The target was phosphoribosylglycinamide formyltransferase from Sphingomonadales.

Target sequence: MLAQTPVAIVPGDTAESLARRVQFAEHQLYPATLAAFVTRERSPDYLRGRVRELAMALPEADEVVSHGMPCFGIVKGKKFAYFTEDHHGDGKIALLVKISGADEQAALIEMDADRYYRPAYFGDGWVGIRLDLGDTDWDAIGEWLRKSWLAVAPKKLAGLMAVAEDF

Starting nanobody, numbered sequentially along its chain: QVQLQESGGGLVQPGGSLRLSCAASGSIFSNNRMGWYRQTPGNQRELVATISSGGRTNYADSLKGRFTISRENAENTVYLQMNSLKPEDTAIYYCKYLDISRGVSLNMYWGQGTQVTVSS

Predicted complex (target, then binder):
């Protein structure tokens, strides 16, 4: 959403003087609005909302707070994702998802250590994916969430997802 | 499927140099990371150096300065320039290829290895 700046109408204004005043206000607004727009992609509220939207689109997904952080799980089932801010003092805003194990974790970190990392206290079955780098690929995040969801879903529910994906 | 072909290994005297090459072919994803690991008998493979398709490098701390990794993207080929070689550098050198296709599909391949022997 773009902001608007009020522009005063004063006695003695001509069409030209008002137009110049409006143009000046727009020039001041554009740089500030652009700066706010760019930093929005790193804001915790924005990043959390994007993760929530994608995670909650998965079948039977539910959001709860666990250990002081938002997490996403299957209703009456296992957790498949965590949204973290400064987890144990790490200064990161990230998504944590299930992976197949230590070999996958190590390979992801080797591929891109700026983006993938070993999250504290989650073990080798999880990977952290930074969301605070300013270049998040949200299609890829959606696929990471789906993959994690499949790793923890009950067989019946996973089977229904597989059939839907074939269509 | 990705295939890796290493070359450039051999016997060299201490203080000498070698240049290893690894050419990747097959289903190459443009955003990838290639590099070199080495292994001595009875030990795990250890990192030597990696380089992304964008040119970002990573080196084992002890080897930075003596070894230089580079790549030619048009040929999907990476090179390891190894200078001031020591007997401790004797090992089988393996090429490794990584990509993440579609943002989530991790693909990893190893070459067959090339022997480097440093002895007087």
């Amino acid at each position: 959403m773009l902001a608007q700046t009020p522009v005063a109408i004063v006695p003695g204004d001509t069409a030209e003087s008002l137009a110049r005043r409006v143009q000046f206000a727009e020039h001041q607004l554009y740089p500030a609005t652009l700066a706010a727009f760019v930093t929005r992609e790193r804001s915790p509220d924005y990043l959390r909302g994007r993760v929530r939207e994608l995670a909650m689109a998965l079948p039977e997904a539910d959001e709860v707070v666990s250990h002081g952080m938002p997490c996403f799980g299957i209703v009456k089932g296992k957790k498949f994702a965590y949204f973290t801010e400064d987890h144990h003092g790490d200064g990161k805003i990230a998504l944590l998802v299930k992976i197949s194990g230590a070999d996958e974790q190590a390979a992801l970190i080797e591929m891109d250590a700026d983006r993938y990392y070993r999250p504290a206290y989650f073990g080798d079955g999880w990977v952290g994916i930074r969301l605070d780098l300013g270049d998040t690929d949200w299609d890829a995040i959606g696929e990471w969430l789906r993959k994690s969801w499949l790793a923890v879903a009950p067989k019946k529910l996973a089977g229904l997802m597989a059939v839907a994906e074939d269509f | 499927q990705v295939q890796l072909q290493e070359s450039g290994g051999g016997l060299v005297q201490p203080g000498g140099s070698l240049r290893l090459s690894c050419a990747a072919s097959g289903s190459i994803f443009s955003n990838n990371r290639m590099g070199w690991y080495r292994q001595t008998p009875g030990n795990q493979r250890e990192l030597v150096a990696t380089i992304s398709s964008g040119g970002r490098t990573n080196y084992a701390d002890s080897l930075k300065g003596r070894f230089t990794i580079s790549r030619e993207n048009a040929e999907n080929t990476v090179y390891l320039q190894m200078n001031s070689l020591k007997p401790e550098d004797t090992a089988i050198y393996y090429c490794k290829y990584l990509d993440i296709s579609r943002g989530v599909s991790l693909n990893m391949y190893w070459g067959q290895g090339t022997q480097v022997t440093v002895s007087s």

All structures were modelled, and computation rather than experiment decided whether a change strengthened binding, weakened it or left it alone.

The first mutant carried L106→F in the nanobody's CDR3, where the leucine had rested against E104 and A107 on a target helix. Predicted affinity fell sharply, and the mutant could not be placed on the target with confidence. A rigid aromatic ring may have been too bulky for a surface that accommodated leucine. The starting design remained the parent sequence, the basis for further mutation.

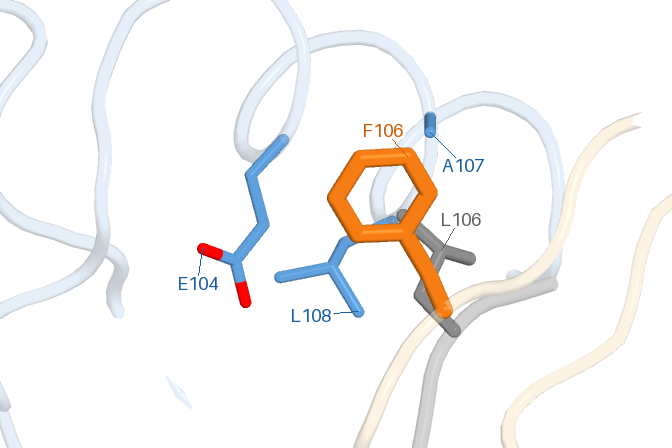
L106→F is shown near target E104, A107 and L108, with the old side chain gray, the new one orange and target residues blue. The close-ups each come from a single predicted structure, whose polar contacts are dashed; the discussion ignores those that don't recur across predictions.

In CDR1, N32→L replaced an asparagine that only grazed the target's M111. The result was a steep fall in predicted affinity, with no reliable model of the complex. So faint a contact did not explain the loss, although the polar side chain may have helped to shape its own loop.

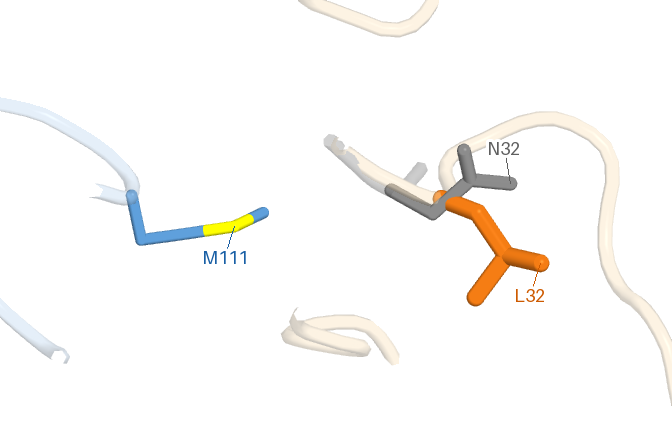
N32→L is superposed on the parent's pose beside target M111.

The mutation D99→E lengthened an acidic CDR3 side chain that also lay at the fringe of target M111. Predicted affinity rose, and this mutant became the parent sequence. The glutamate made no more contact than the aspartate had. Elsewhere, the nanobody's R33 stopped packing against target E110, and the backbone of its G103 lost a hydrogen bond to target W144. The contacts therefore offered no explanation for the gain.

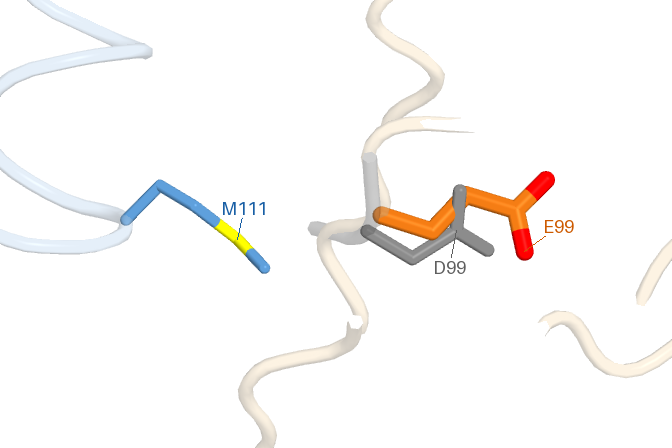
D99→E is shown with target M111.

Three CDR3 mutations were then combined: L98→I, I100→V and L106→M. On the target, L98 had lain against E110 and M111, I100 against L108, M111 and Y116, and L106 against E104 and A107. Predicted affinity dropped far below that of the parent sequence, and no dependable binding mode emerged. All three replacements were hydrophobic, which suggested that shape mattered as well as nonpolar character, but the loss could not be assigned to any one of them.

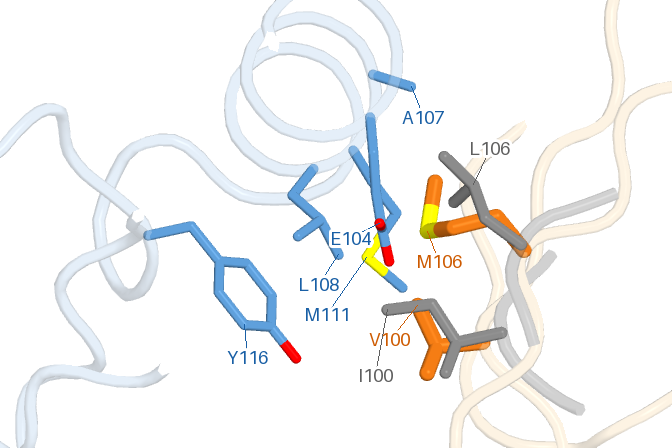
I100→V and L106→M are shown among target E104, A107, L108, M111 and Y116.

With L106→G, the nanobody gave up the side chain that met target E104 and A107. A large fall in predicted affinity followed, and the position of the nanobody became uncertain. Glycine presumably left the helix surface uncovered and loosened the loop. Taken with the phenylalanine mutant, this pointed to a site that needed filling but had limited room.

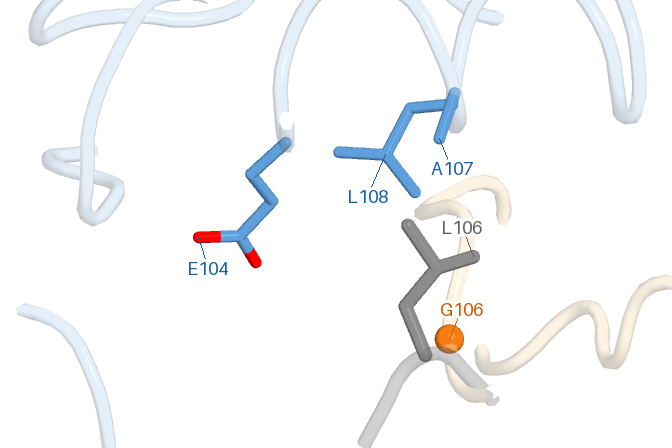
L106→G is overlaid on the parent's pose near target E104, A107 and L108.

The neighboring mutation S105→D put a negative charge in place of a CDR3 serine that brushed the target's K147. Predicted affinity was essentially unchanged, and the parent sequence was retained. The aspartate formed a salt bridge with K147, while the nanobody's K96 ceased to pack against target E110. Surface ion pairs often repay little more than the cost of displacing water from their charges, which may have been the case here.

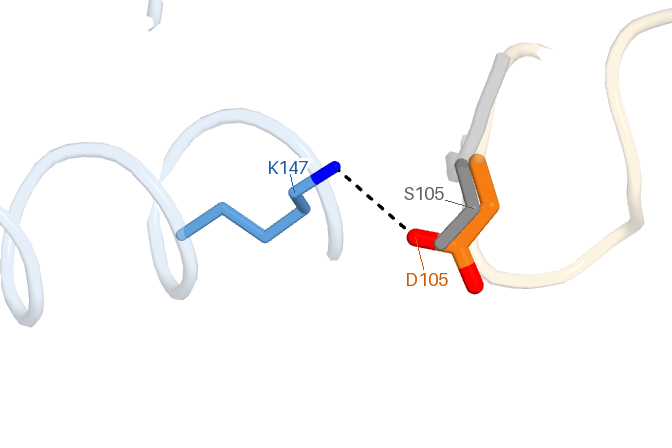
S105→D is shown with target K147.

Next, E99→A removed the nanobody glutamate at the edge of target M111. This left predicted affinity about where it had been, and E99 stayed in the parent sequence. Alanine kept the same marginal contact, so the acidic group at this position appeared to be dispensable.

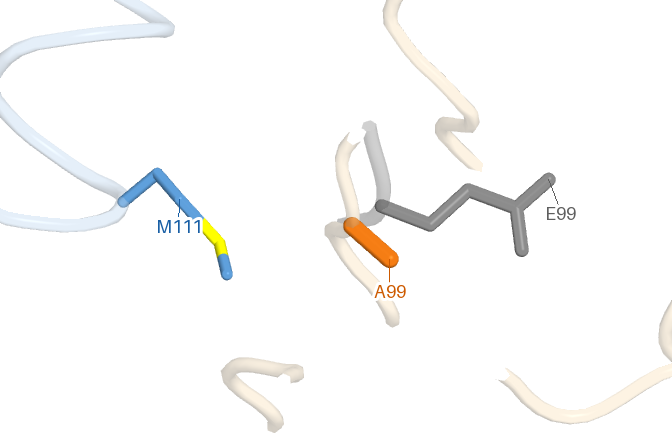
E99→A is shown beside target M111.

The mutation S105→T added a methyl group to the nanobody serine lying loosely beside target K147. Predicted affinity held steady, and the mutation was not carried forward. Threonine touched the lysine just as lightly. Since serine, threonine and aspartate fared alike, the position seemed tolerant of small polar side chains.

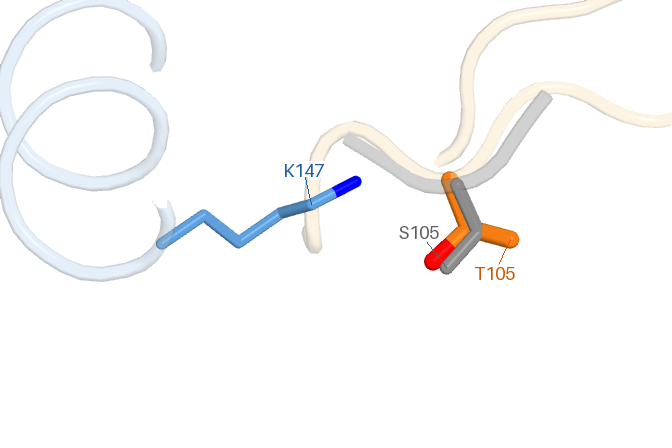
S105→T is shown next to target K147.

One mutant combined R33→K in CDR1 with L98→F and I100→S in CDR3. R33 had hydrogen-bonded to the backbone of target E110 and M111 and leaned on M111. L98 had contacted the same target residues, and I100 had covered L108, M111 and Y116. Predicted affinity fell heavily, leaving no trustworthy arrangement of the two proteins. Lysine lacks arginine's broad array of hydrogen-bond donors, phenylalanine needs more room than leucine, and serine offers little nonpolar surface. Any of these differences could have disrupted the fit around M111.

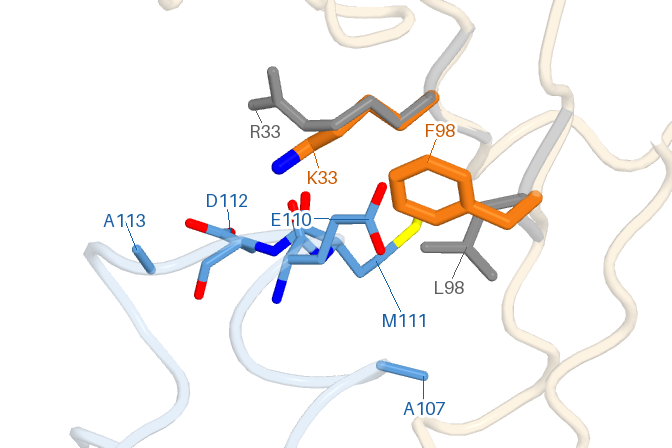
L98→F and R33→K are superposed on the parent's pose near target A107, E110, M111, D112 and A113.

In N31→T, threonine replaced another CDR1 asparagine that only just reached target M111. Predicted affinity fell, so the parent sequence stood. The threonine actually sat more closely against M111, and the contacts did not account for the decline. One possibility was that a side chain branched at its β-carbon suited the loop backbone less well.

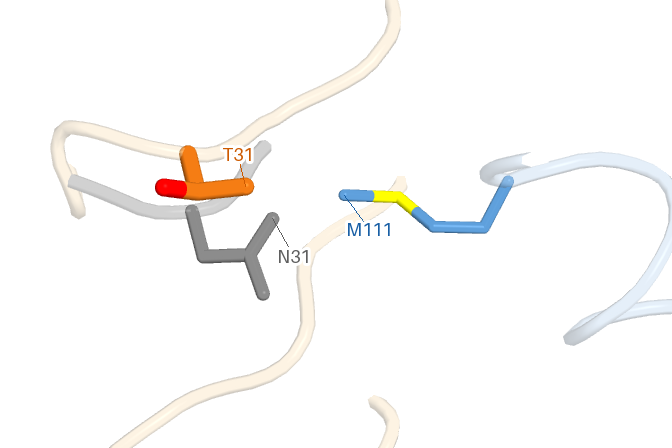
N31→T is shown with target M111.

The CDR3 mutation V104→W altered a residue that, in the parent sequence, nestled against target E143, W144 and K147 and hydrogen-bonded to K147 through its backbone. There was a large drop in predicted affinity, and the complex could not be modelled convincingly. The indole ring was probably too large to fit against this helix while keeping the loop close to it.

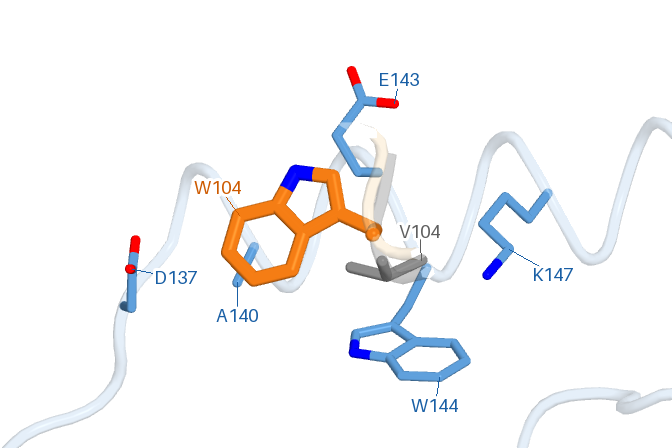
V104→W is shown among target D137, A140, E143, W144 and K147.

At the same nanobody position, V104→I added just one carbon to the side chain that met target E143, W144 and K147. Predicted affinity fell, though less than with tryptophan. Isoleucine kept those packing contacts and reached target A140 as well, but the backbone hydrogen bond to K147 was gone. Both mutants were consistent with a tight site in which extra bulk pushed the loop out of place.

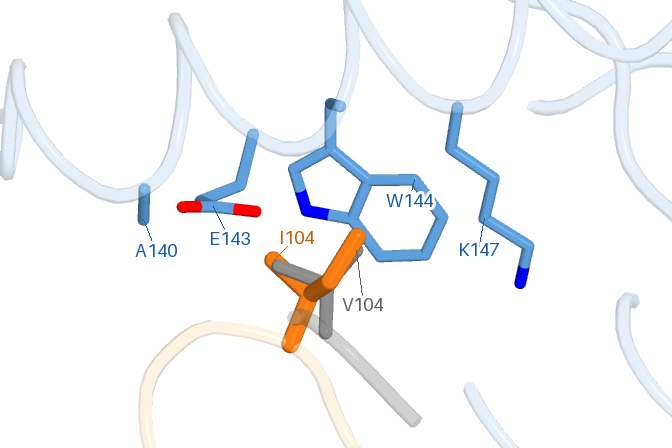
V104→I is shown with target A140, E143, W144 and K147.

The mutation I100→P exchanged the CDR3 isoleucine that spanned target L108, M111 and Y116. Predicted affinity declined steeply. Proline retained only the M111 contact, and the nanobody's R33 lost its hydrogen bond to the M111 backbone. The compact ring probably covered too little of the hydrophobic patch, and its constraint on the backbone may have disturbed neighboring interactions.

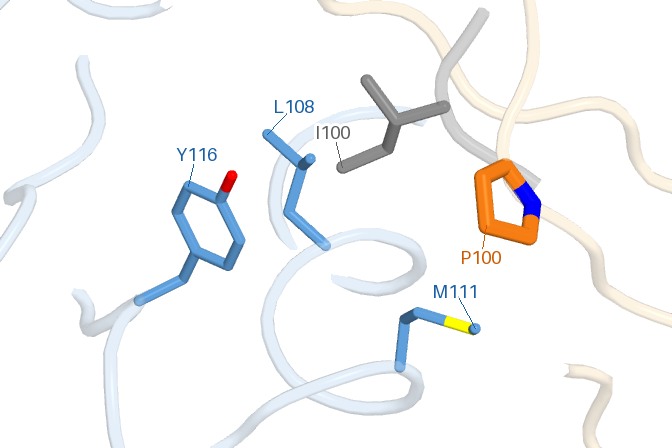
I100→P is shown near target L108, M111 and Y116.

The nanobody next received N31→W, L98→K and L106→W together. N31 had skimmed target M111, L98 had pressed against E110 and M111, and L106 had met E104 and A107. Predicted affinity fell a long way, and no credible binding mode was found. Tryptophan at 106 may have crowded the helix, as suspected for phenylalanine, and lysine at 98 brought a charge to a nonpolar contact. Their effects could not be separated from each other or from that of W31.

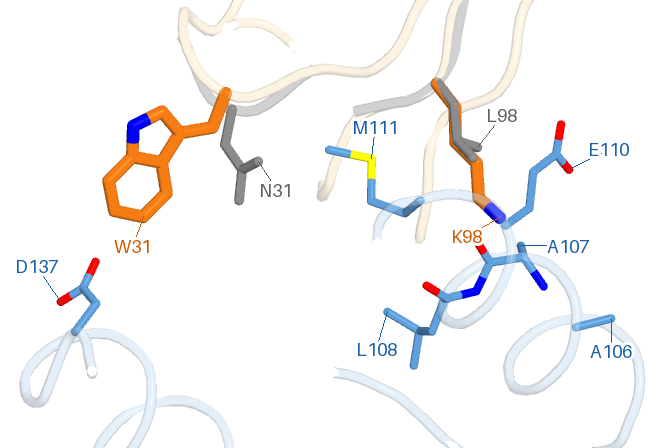
N31→W and L98→K are overlaid on the parent's pose near target A106, A107, L108, E110, M111 and D137.

Another mutant joined S53→N in CDR2 with G103→R and S105→D in CDR3. S53 had made no consistent contact with the target, G103 had lightly touched E143 and K147, and S105 had brushed K147. Predicted affinity rose, and all three mutations entered the parent sequence. N53 still had no steady partner. R103 formed a salt bridge with target E143, although it also approached the like-charged R146. D105 paired with target K147, and the nanobody's K96 again lost its packing against target E110. Because S105→D alone had been neutral, the arginine was a plausible contributor, alone or together with the aspartate, but no mutant isolated it.

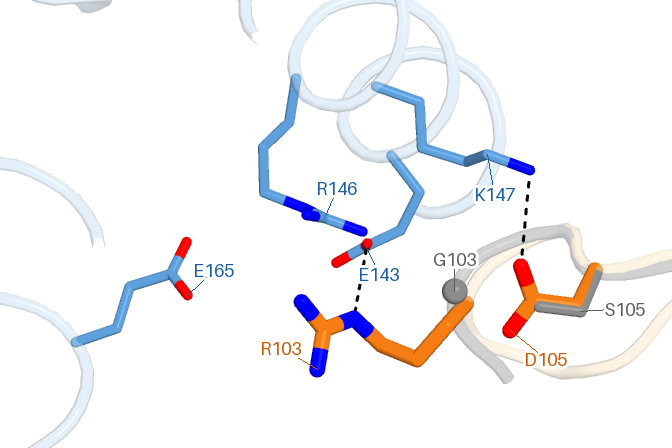
G103→R and S105→D are shown with target E143, R146, K147 and E165.

In this new parent sequence, R33→S shortened the CDR1 residue that hydrogen-bonded to the backbone of target E110 and M111 and lay against M111. Predicted affinity fell, and the arginine was kept. Serine still contacted M111 but made none of those hydrogen bonds. Packing against target E110 also shifted, with the nanobody's Y37 gaining it and L98 losing it. Arginine's reach and hydrogen-bond donors probably mattered, since they could engage the carbonyl groups left exposed at the end of a helix.

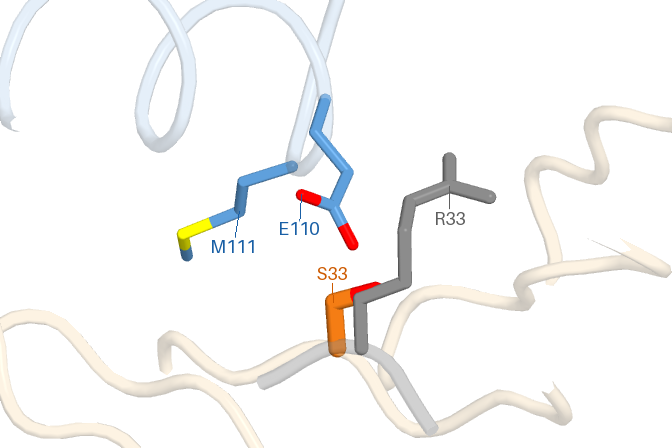
R33→S is shown beside target E110 and M111.

The mutation E99→A was then made in the nanobody containing N53, R103 and D105, where the glutamate still only grazed target M111. This time predicted affinity rose, and the alanine was adopted. Its contact with M111 was just as slight, so the interface did not explain the gain. Removing a negative charge may have helped more once D105 had added another to the loop, since the target site was largely acidic.

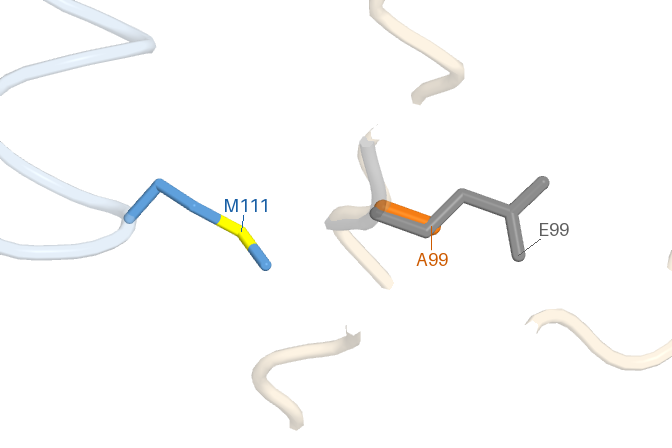
E99→A is shown next to target M111.

This mutant was the best design overall. It differed from the start by S53→N, D99→A, G103→R and S105→D, and it had a confidently modelled interface and a much higher predicted affinity.

Final sequence: QVQLQESGGGLVQPGGSLRLSCAASGSIFSNNRMGWYRQTPGNQRELVATISNGGRTNYADSLKGRFTISRENAENTVYLQMNSLKPEDTAIYYCKYLAISRRVDLNMYWGQGTQVTVSS

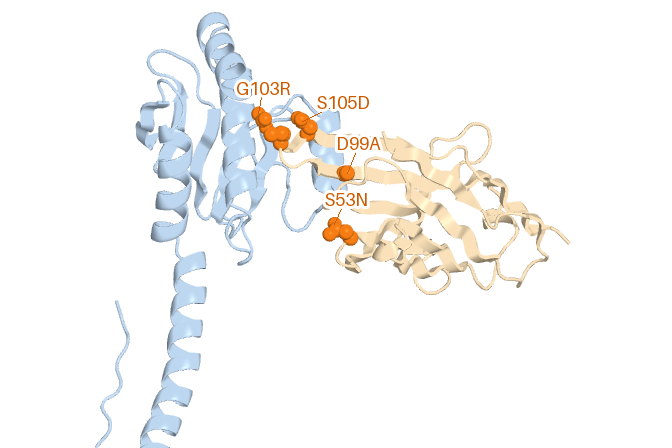
The whole final complex is shown with the target pale blue, the nanobody pale orange and the side chains that differ from the start as orange spheres.

Against this target, the predictions favored a CDR3 with closely fitted aliphatic side chains. In the final model, the nanobody's L98 lay against target A107, E110 and M111, and its L106 against E104, A107 and L108. V104 met target A140, E143, W144 and K147 while hydrogen-bonding to K147 through its backbone. I100 now contacted target W144 rather than its earlier partners. The evidence for a particular size was clearest for valine at 104 and leucine at 106, whereas L98 was changed only in combinations.

Around this core, the predictions favored polar groups matched to the target's backbone and charges. Arginine at nanobody position 33 supplied hydrogen bonds to the backbone of target E110 and M111. R103 paired with target E143 and E165 despite the nearby R146, and D105 paired with K147, though that pairing gave no predicted gain alone. The nanobody's Y37 hydrogen-bonded to target E110, K96 formed a salt bridge with the same glutamate, and R56 paired with D112 and D114, but these three were never tested by mutation. At position 99, alanine was preferred to glutamate only in the later background.

The predictions argued against enlarging the nanobody's V104, placing phenylalanine or glycine at 106, introducing proline at 100, shortening R33 to serine, or changing several core residues at once. They also favored keeping the asparagines at 31 and 32, where even a residue with little target contact could be costly to replace.